# Replacements in a minibinder against a bacterial cupin

The target was a bacterial cupin.

Target sequence: MSTKRNIWKEFDLITEQWSPRVVADANGQSVKLAKIENQLVWHSHEKEDEIFLIMKGSVTIQYRDRDDVVLNEGDIHTVPKGVEHNPLASGECWVMLFEPKETAHTGNVQSDKTRSVEEQRASIDA

Starting minibinder sequence: GPPLATPAQFAELKRMFLALQDEVRALLRQKRAVSAAPDGQSEAARRRRATISAELQVAIAKMQVLEDYYREHGGEDLEDLTGI

Every structure and binding outcome here was computed, and none was measured.

## Round 1: I60→R

Predicted affinity fell sharply after the binder replacement I60→R, relative to the template (the best design so far, here the starting one). In helix 2, I60 had rested against target L40, whereas the arginine variant could not be placed reliably on the target. A charged side chain was probably a poor partner for that nonpolar leucine.

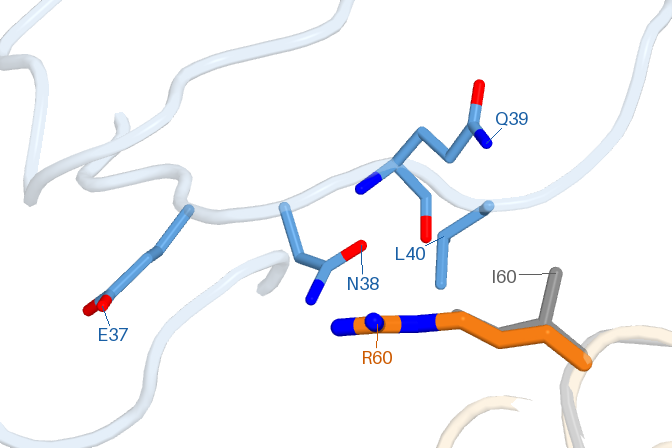
I60→R laid onto the template's pose, with the old side chain gray, the new one orange and target E37, N38, Q39 and L40 blue. The close-ups each come from a single predicted structure, whose polar contacts are dashed; the text goes by what most predictions agree on, which may be fewer bonds.

## Round 2: D80→N

The affinity prediction for D80→N showed no real departure from the template, which was retained. Binder D80, in helix 3, had hydrogen-bonded to target H45 near the like charge of target E48. Asparagine kept the bond, packed against H45 and removed the charge, but binder R29 lost its salt bridge to target E16. These effects may have offset each other.

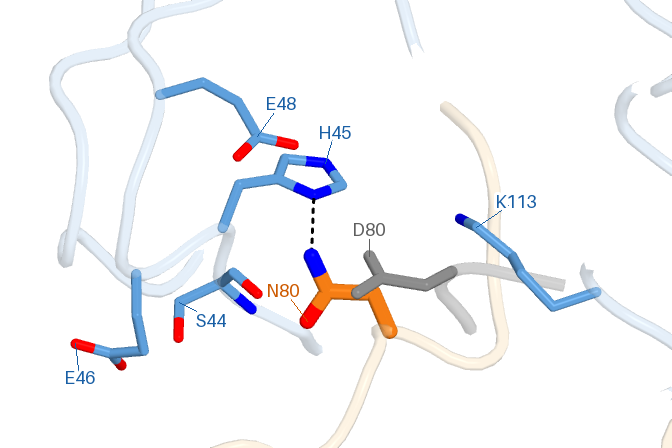
D80→N beside target S44, H45, E46, E48 and K113.

## Round 3: Q64→M

Under Q64→M, the modelled interface became much weaker. Binder Q64, in helix 2, had lain against target V41 and W42 and hydrogen-bonded to the W42 backbone. Methionine is similar in length but lacks the amide, so losing that bond may explain why no dependable binding mode emerged.

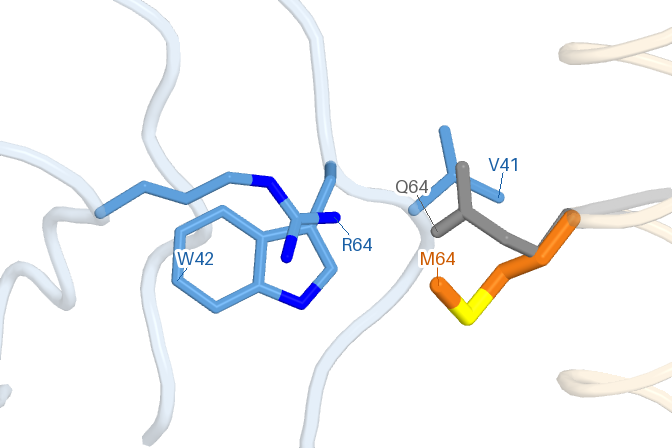
Q64→M on the template's pose, with target V41, W42 and R64.

## Round 4: G83→E

The G83→E variant lost much of its predicted affinity. Binder G83, in the terminal loop, had made a backbone hydrogen bond to target K32; with glutamate, the binder's position became uncertain. Glycine's small size and backbone freedom may have been needed to seat this tail.

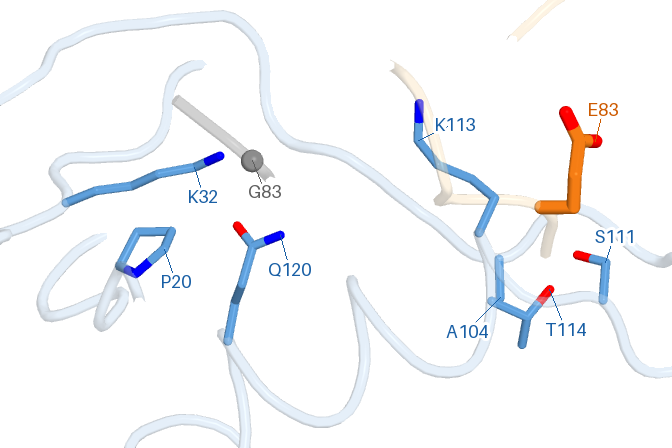
G83→E on the template's pose, among target P20, K32, A104, S111, K113, T114 and Q120.

## Round 5: R32→E

For the R32→E variant, computed affinity declined steeply. Binder R32, in helix 1, had both packed against and hydrogen-bonded to target Q17, and the variant yielded no trustworthy complex. Glutamate shortened the side chain and reversed its charge, either of which could have been responsible.

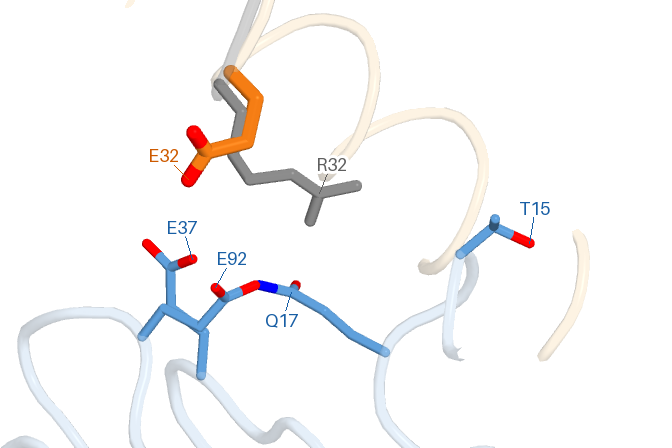
R32→E on the template's pose, near target T15, Q17, E37 and E92.

## Round 6: I60→W

Following I60→W, predicted affinity dropped far below the template's. Binder I60 had packed against target L40, but with tryptophan no convincing arrangement was found. Since arginine had fared similarly, this site probably favored a compact nonpolar side chain, and hydrophobicity alone did not seem enough.

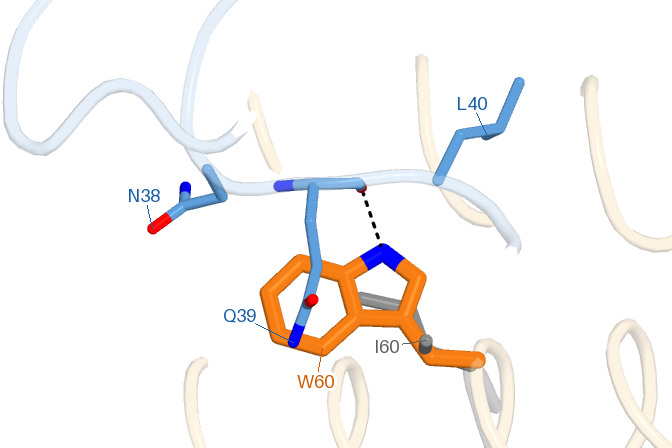
I60→W beside target N38, Q39 and L40.

## Round 7: D80→P

The affinity prediction for D80→P was a decline from the template. The hydrogen bond from binder D80 to target H45 disappeared, and the binder sat differently, with proline against target E84. Asparagine had been tolerated here, so the likelier cause was the missing bond or proline's constraint on helix 3, rather than the lost charge.

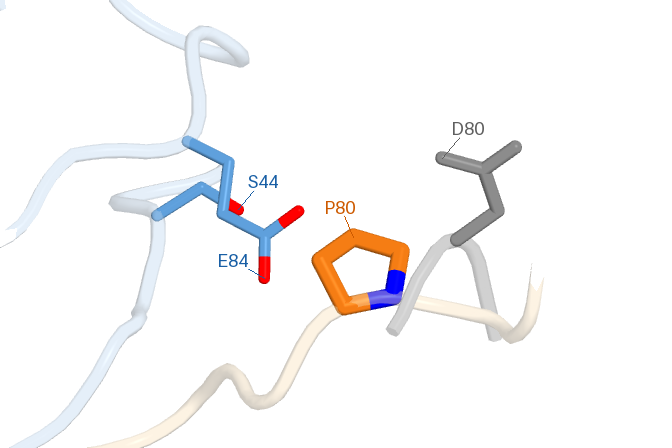
D80→P with the template laid onto the new pose, near target S44 and E84.

## Round 8: R32→I

Under R32→I, the interface was predicted to become far weaker. Isoleucine's side chain could not reproduce the hydrogen bond from binder R32 to target Q17, and the binder had no well-defined placement. Because this replacement was neutral, the loss of arginine's reach or polar tip seemed to matter even without a charge reversal.

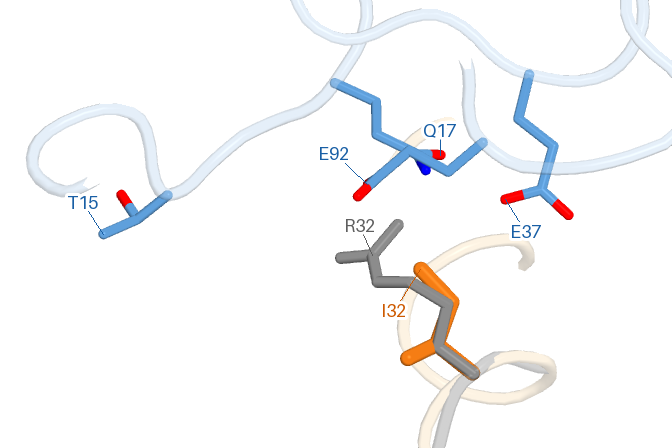
R32→I on the template's pose, with target T15, Q17, E37 and E92.

## Round 9: R71→M

The R71→M variant suffered a large loss of predicted affinity. Binder R71, in helix 2, had formed a salt bridge with target E84. Methionine offered a long, flexible chain without the charge, and the complex could not be modelled with confidence, which suggested that the ion pair mattered.

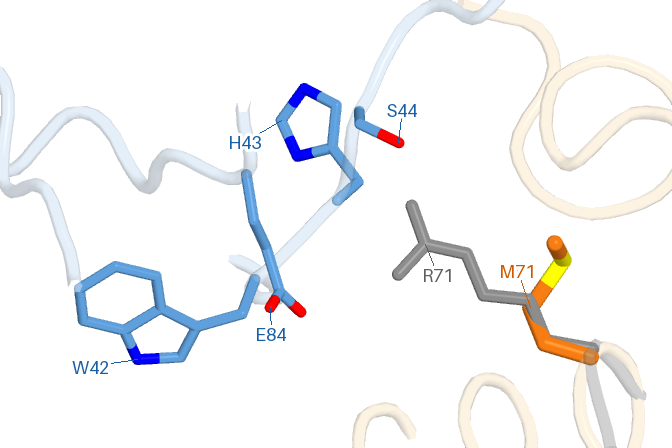
R71→M on the template's pose, beside target W42, H43, S44 and E84.

## Round 10: R71→F

For the R71→F variant, expected affinity declined heavily. Phenylalanine could not replace the salt bridge from binder R71 to target E84, and the binding mode was left unresolved. Neither a flexible nor an aromatic nonpolar group had served, strengthening the case for a positive charge.

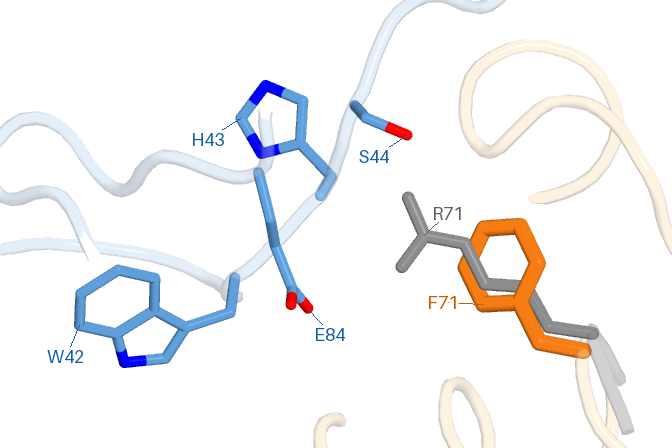
R71→F on the template's pose, beside target W42, H43, S44 and E84.

## Round 11: L81→S

With the template as reference, computed affinity decreased greatly after L81→S. Binder L81, in helix 3, had leaned on target D112 and K113 while its backbone hydrogen-bonded to target S116. The variant gave no reliable fit. Serine could in principle keep a backbone bond, so the loss of leucine's packing was the more plausible cause.

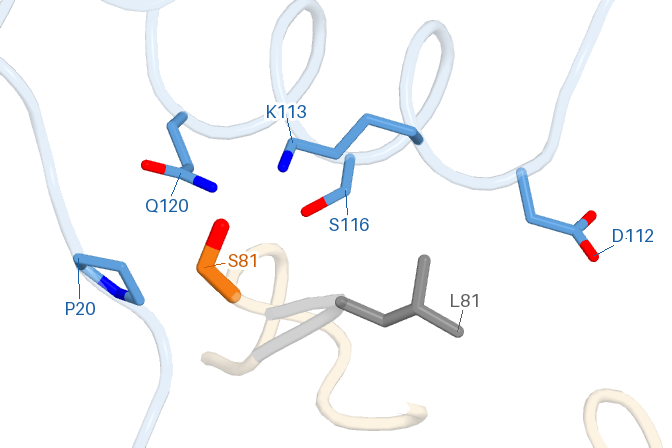
L81→S on the template's pose, among target P20, D112, K113, S116 and Q120.

## Round 12: R32→Y

For R32→Y, the prediction was a decline in affinity from the template. Arginine had engaged target Q17; tyrosine packed against target T15 and Q17 and hydrogen-bonded to target K35 and the target I14 backbone. However, binder R25 lost its hydrogen bond to target S19, and binder L28 left target E37. Accommodating the ring apparently cost more along helix 1 than it gained locally.

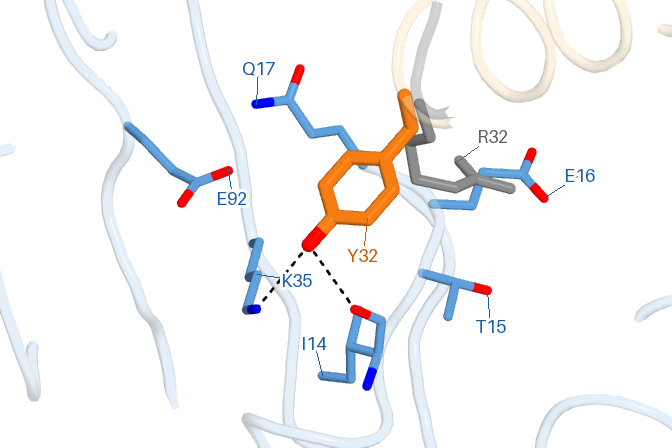
R32→Y with the template laid onto the new pose, near target I14, T15, E16, Q17, K35 and E92.

## Round 13: L28→I

Under L28→I, the computed interface weakened greatly. Isoleucine touched target Q17 and E37 just as leucine had, but binder R32, one turn along helix 1, lost its hydrogen bond to Q17. Branching nearer the backbone may have disturbed that neighbor, though the contacts did not fully explain so large a drop.

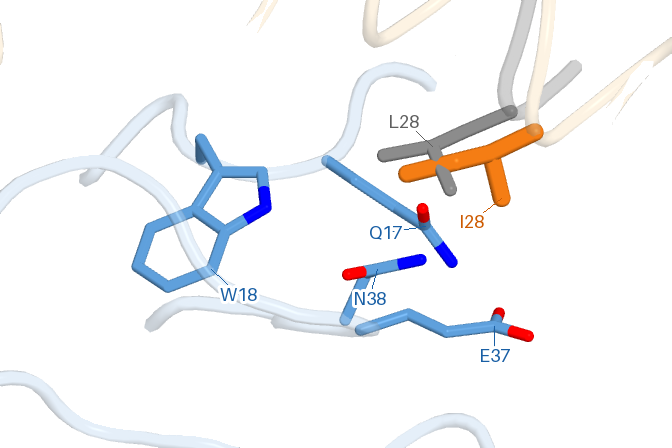
L28→I beside target Q17, W18, E37 and N38.

## Round 14: R25→P

The R25→P variant was predicted to lose affinity by a wide margin. Binder R25 had hydrogen-bonded to target S19 and to the backbone of target Q17 and W18. Proline could supply none of these bonds and probably distorted helix 1 as well; no credible docked structure resulted.

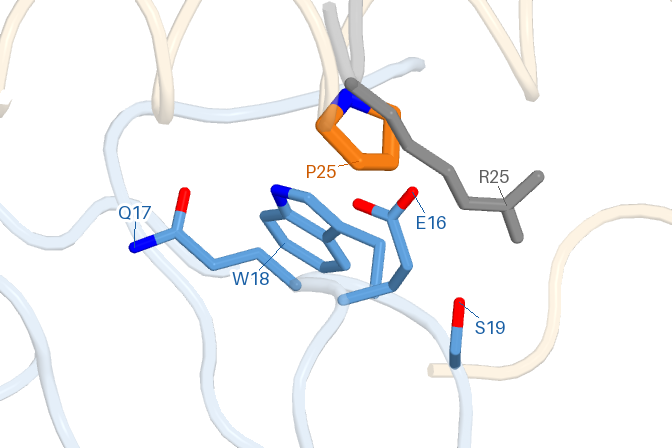
R25→P on the template's pose, with target E16, Q17, W18 and S19.

## Round 15: T82→V

For the T82→V variant, predicted affinity improved, and it became the template. Binder T82, in helix 3, had only grazed target W18, P20, L40 and Q120, whereas valine packed against target H43. Exchanging a hydroxyl for a methyl group probably suited this largely nonpolar neighborhood.

Elsewhere, binder K14 reached target D112, and binder R32 traded its hydrogen bond to target Q17 for a salt bridge with target E92. The gain came even though binder L28 left target E37 and binder D68 approached the like charge of target E84.

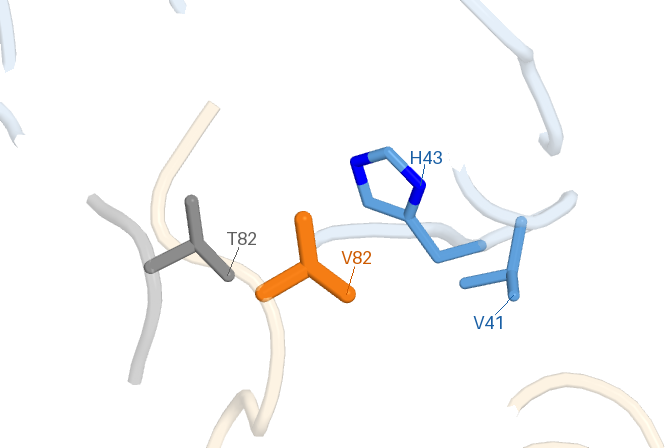
T82→V with the previous template laid onto the new pose, near target V41 and H43.

## Round 16: E79→M

Modelled affinity increased after E79→M, which was carried forward with T82→V. In the template, binder E79 had lain against target K113. Methionine instead reached from helix 3 to target W18, L40, V41 and H43, a mostly hydrophobic patch that plausibly preferred a flexible nonpolar chain to a carboxylate.

Binder Q21 also gained a hydrogen bond to the target W18 backbone, binder M63 met target L40, and binder L28 regained target E37. The like-charge pairing of binder D68 with target E84 disappeared, as did the packing of binder E67 and V82 against target H43.

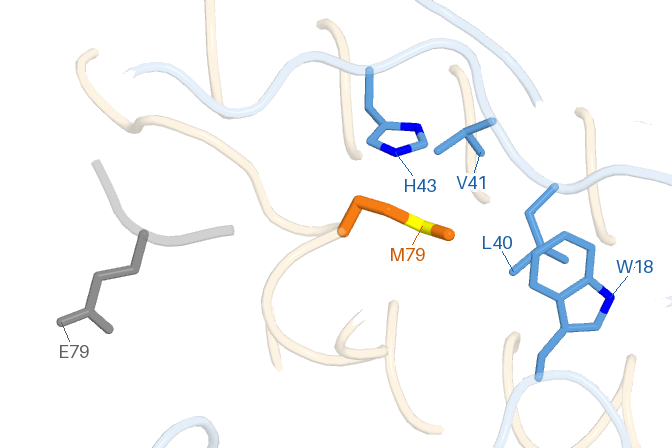
E79→M with the previous template laid onto the new pose, among target W18, L40, V41 and H43.

## Round 17: M79→R

The affinity prediction for M79→R was a steep decline, so the template kept methionine. Binder M79 had covered target W18, L40, V41 and H43, but arginine found no lasting partner and the binder shifted. Binder L18, R25 and I60 lost their packing against target D112, S19 and L40, respectively. New contacts from binder Q21, R32 and E67 to target L40, Q17 and H43 did not appear to compensate. Both charges had now ranked below methionine, pointing to a nonpolar preference.

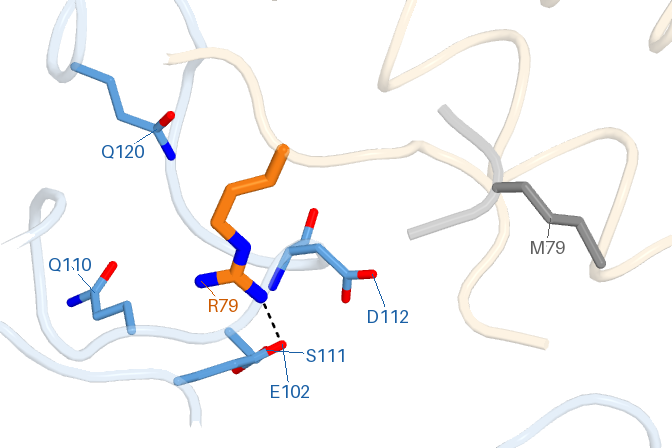
M79→R with the template laid onto the new pose, near target E102, Q110, S111, D112 and Q120.

## Round 18: L81→R

Under L81→R, the predicted interface became much weaker. Arginine kept neither leucine's packing against target D112 and K113 nor its backbone bond to target S116. The binder moved, and packing was lost between binder K14 and L18 and target D112, and between binder R25 and target S19. Together with the serine result, this suggested that a medium-sized nonpolar residue helped hold helix 3 in place.

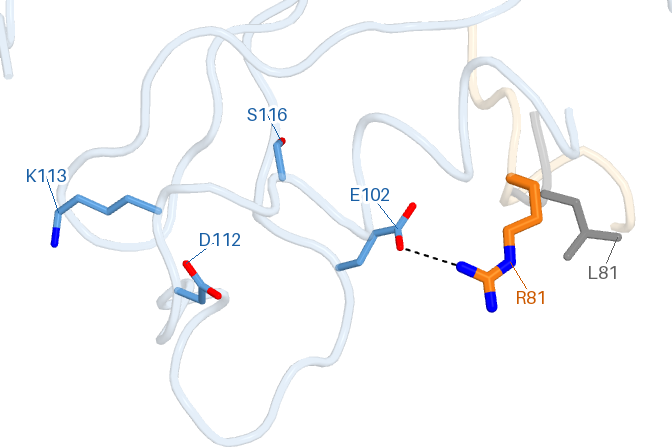
L81→R beside target E102, D112, K113 and S116.

## Round 19: D77→S

The D77→S variant gained predicted affinity and became the template. Binder D77, in the loop before helix 3, had hydrogen-bonded to target H45, while serine only brushed target H43 and S44. Binder F17 gained packing against target V41, but binder M79 lost target W18 and binder I84 lost target A34. These contacts did not clearly explain the improvement, although removing a charge from an acidic stretch of the binder may have helped.

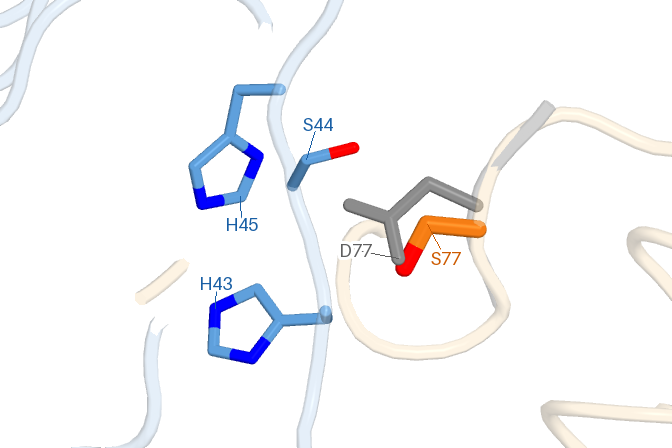
D77→S beside target H43, S44 and H45.

## The design with T82→V, E79→M and D77→S

The best design combined these three replacements. Its predicted binding ranked far above that of the start, and its interface was modelled with confidence.

Final sequence: GPPLATPAQFAELKRMFLALQDEVRALLRQKRAVSAAPDGQSEAARRRRATISAELQVAIAKMQVLEDYYREHGGESLMDLVGI

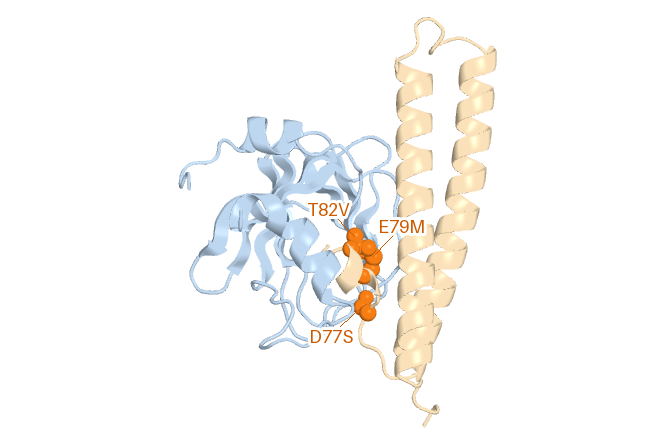
The whole final complex, with the target pale blue, the binder pale orange and the side chains from D77→S, E79→M and T82→V as orange spheres.

## What the predictions favored

The predictions favored nonpolar coverage of target W18, L40 and V41. In the final design, binder I60, M63, M79 and V82 gathered around target L40, binder F17 and M79 met target V41, and binder V82 and I84 met target W18. The preferred side chains were compact at binder positions 60 and 82 and flexible at 79, with leucine at 81, glycine at 83 and serine over aspartate at 77.

Polar contacts surrounded this patch. Binder R25 bonded to target Q17 through S19, the amide of binder Q64 to the target W42 backbone, and binder R32 and R71 paired with target E92 and E84, respectively. Every replacement tried at these four positions lowered predicted affinity, whereas binder position 80 accepted either aspartate or asparagine.

On the binder, the predictions argued against charge at 79, arginine at 60 or 81, tryptophan at 60, serine at 81, glutamate at 83, proline at helical positions 25 and 80, and even isoleucine at 28. They favored keeping the polar anchors intact while making positions 79 and 82 of helix 3 nonpolar.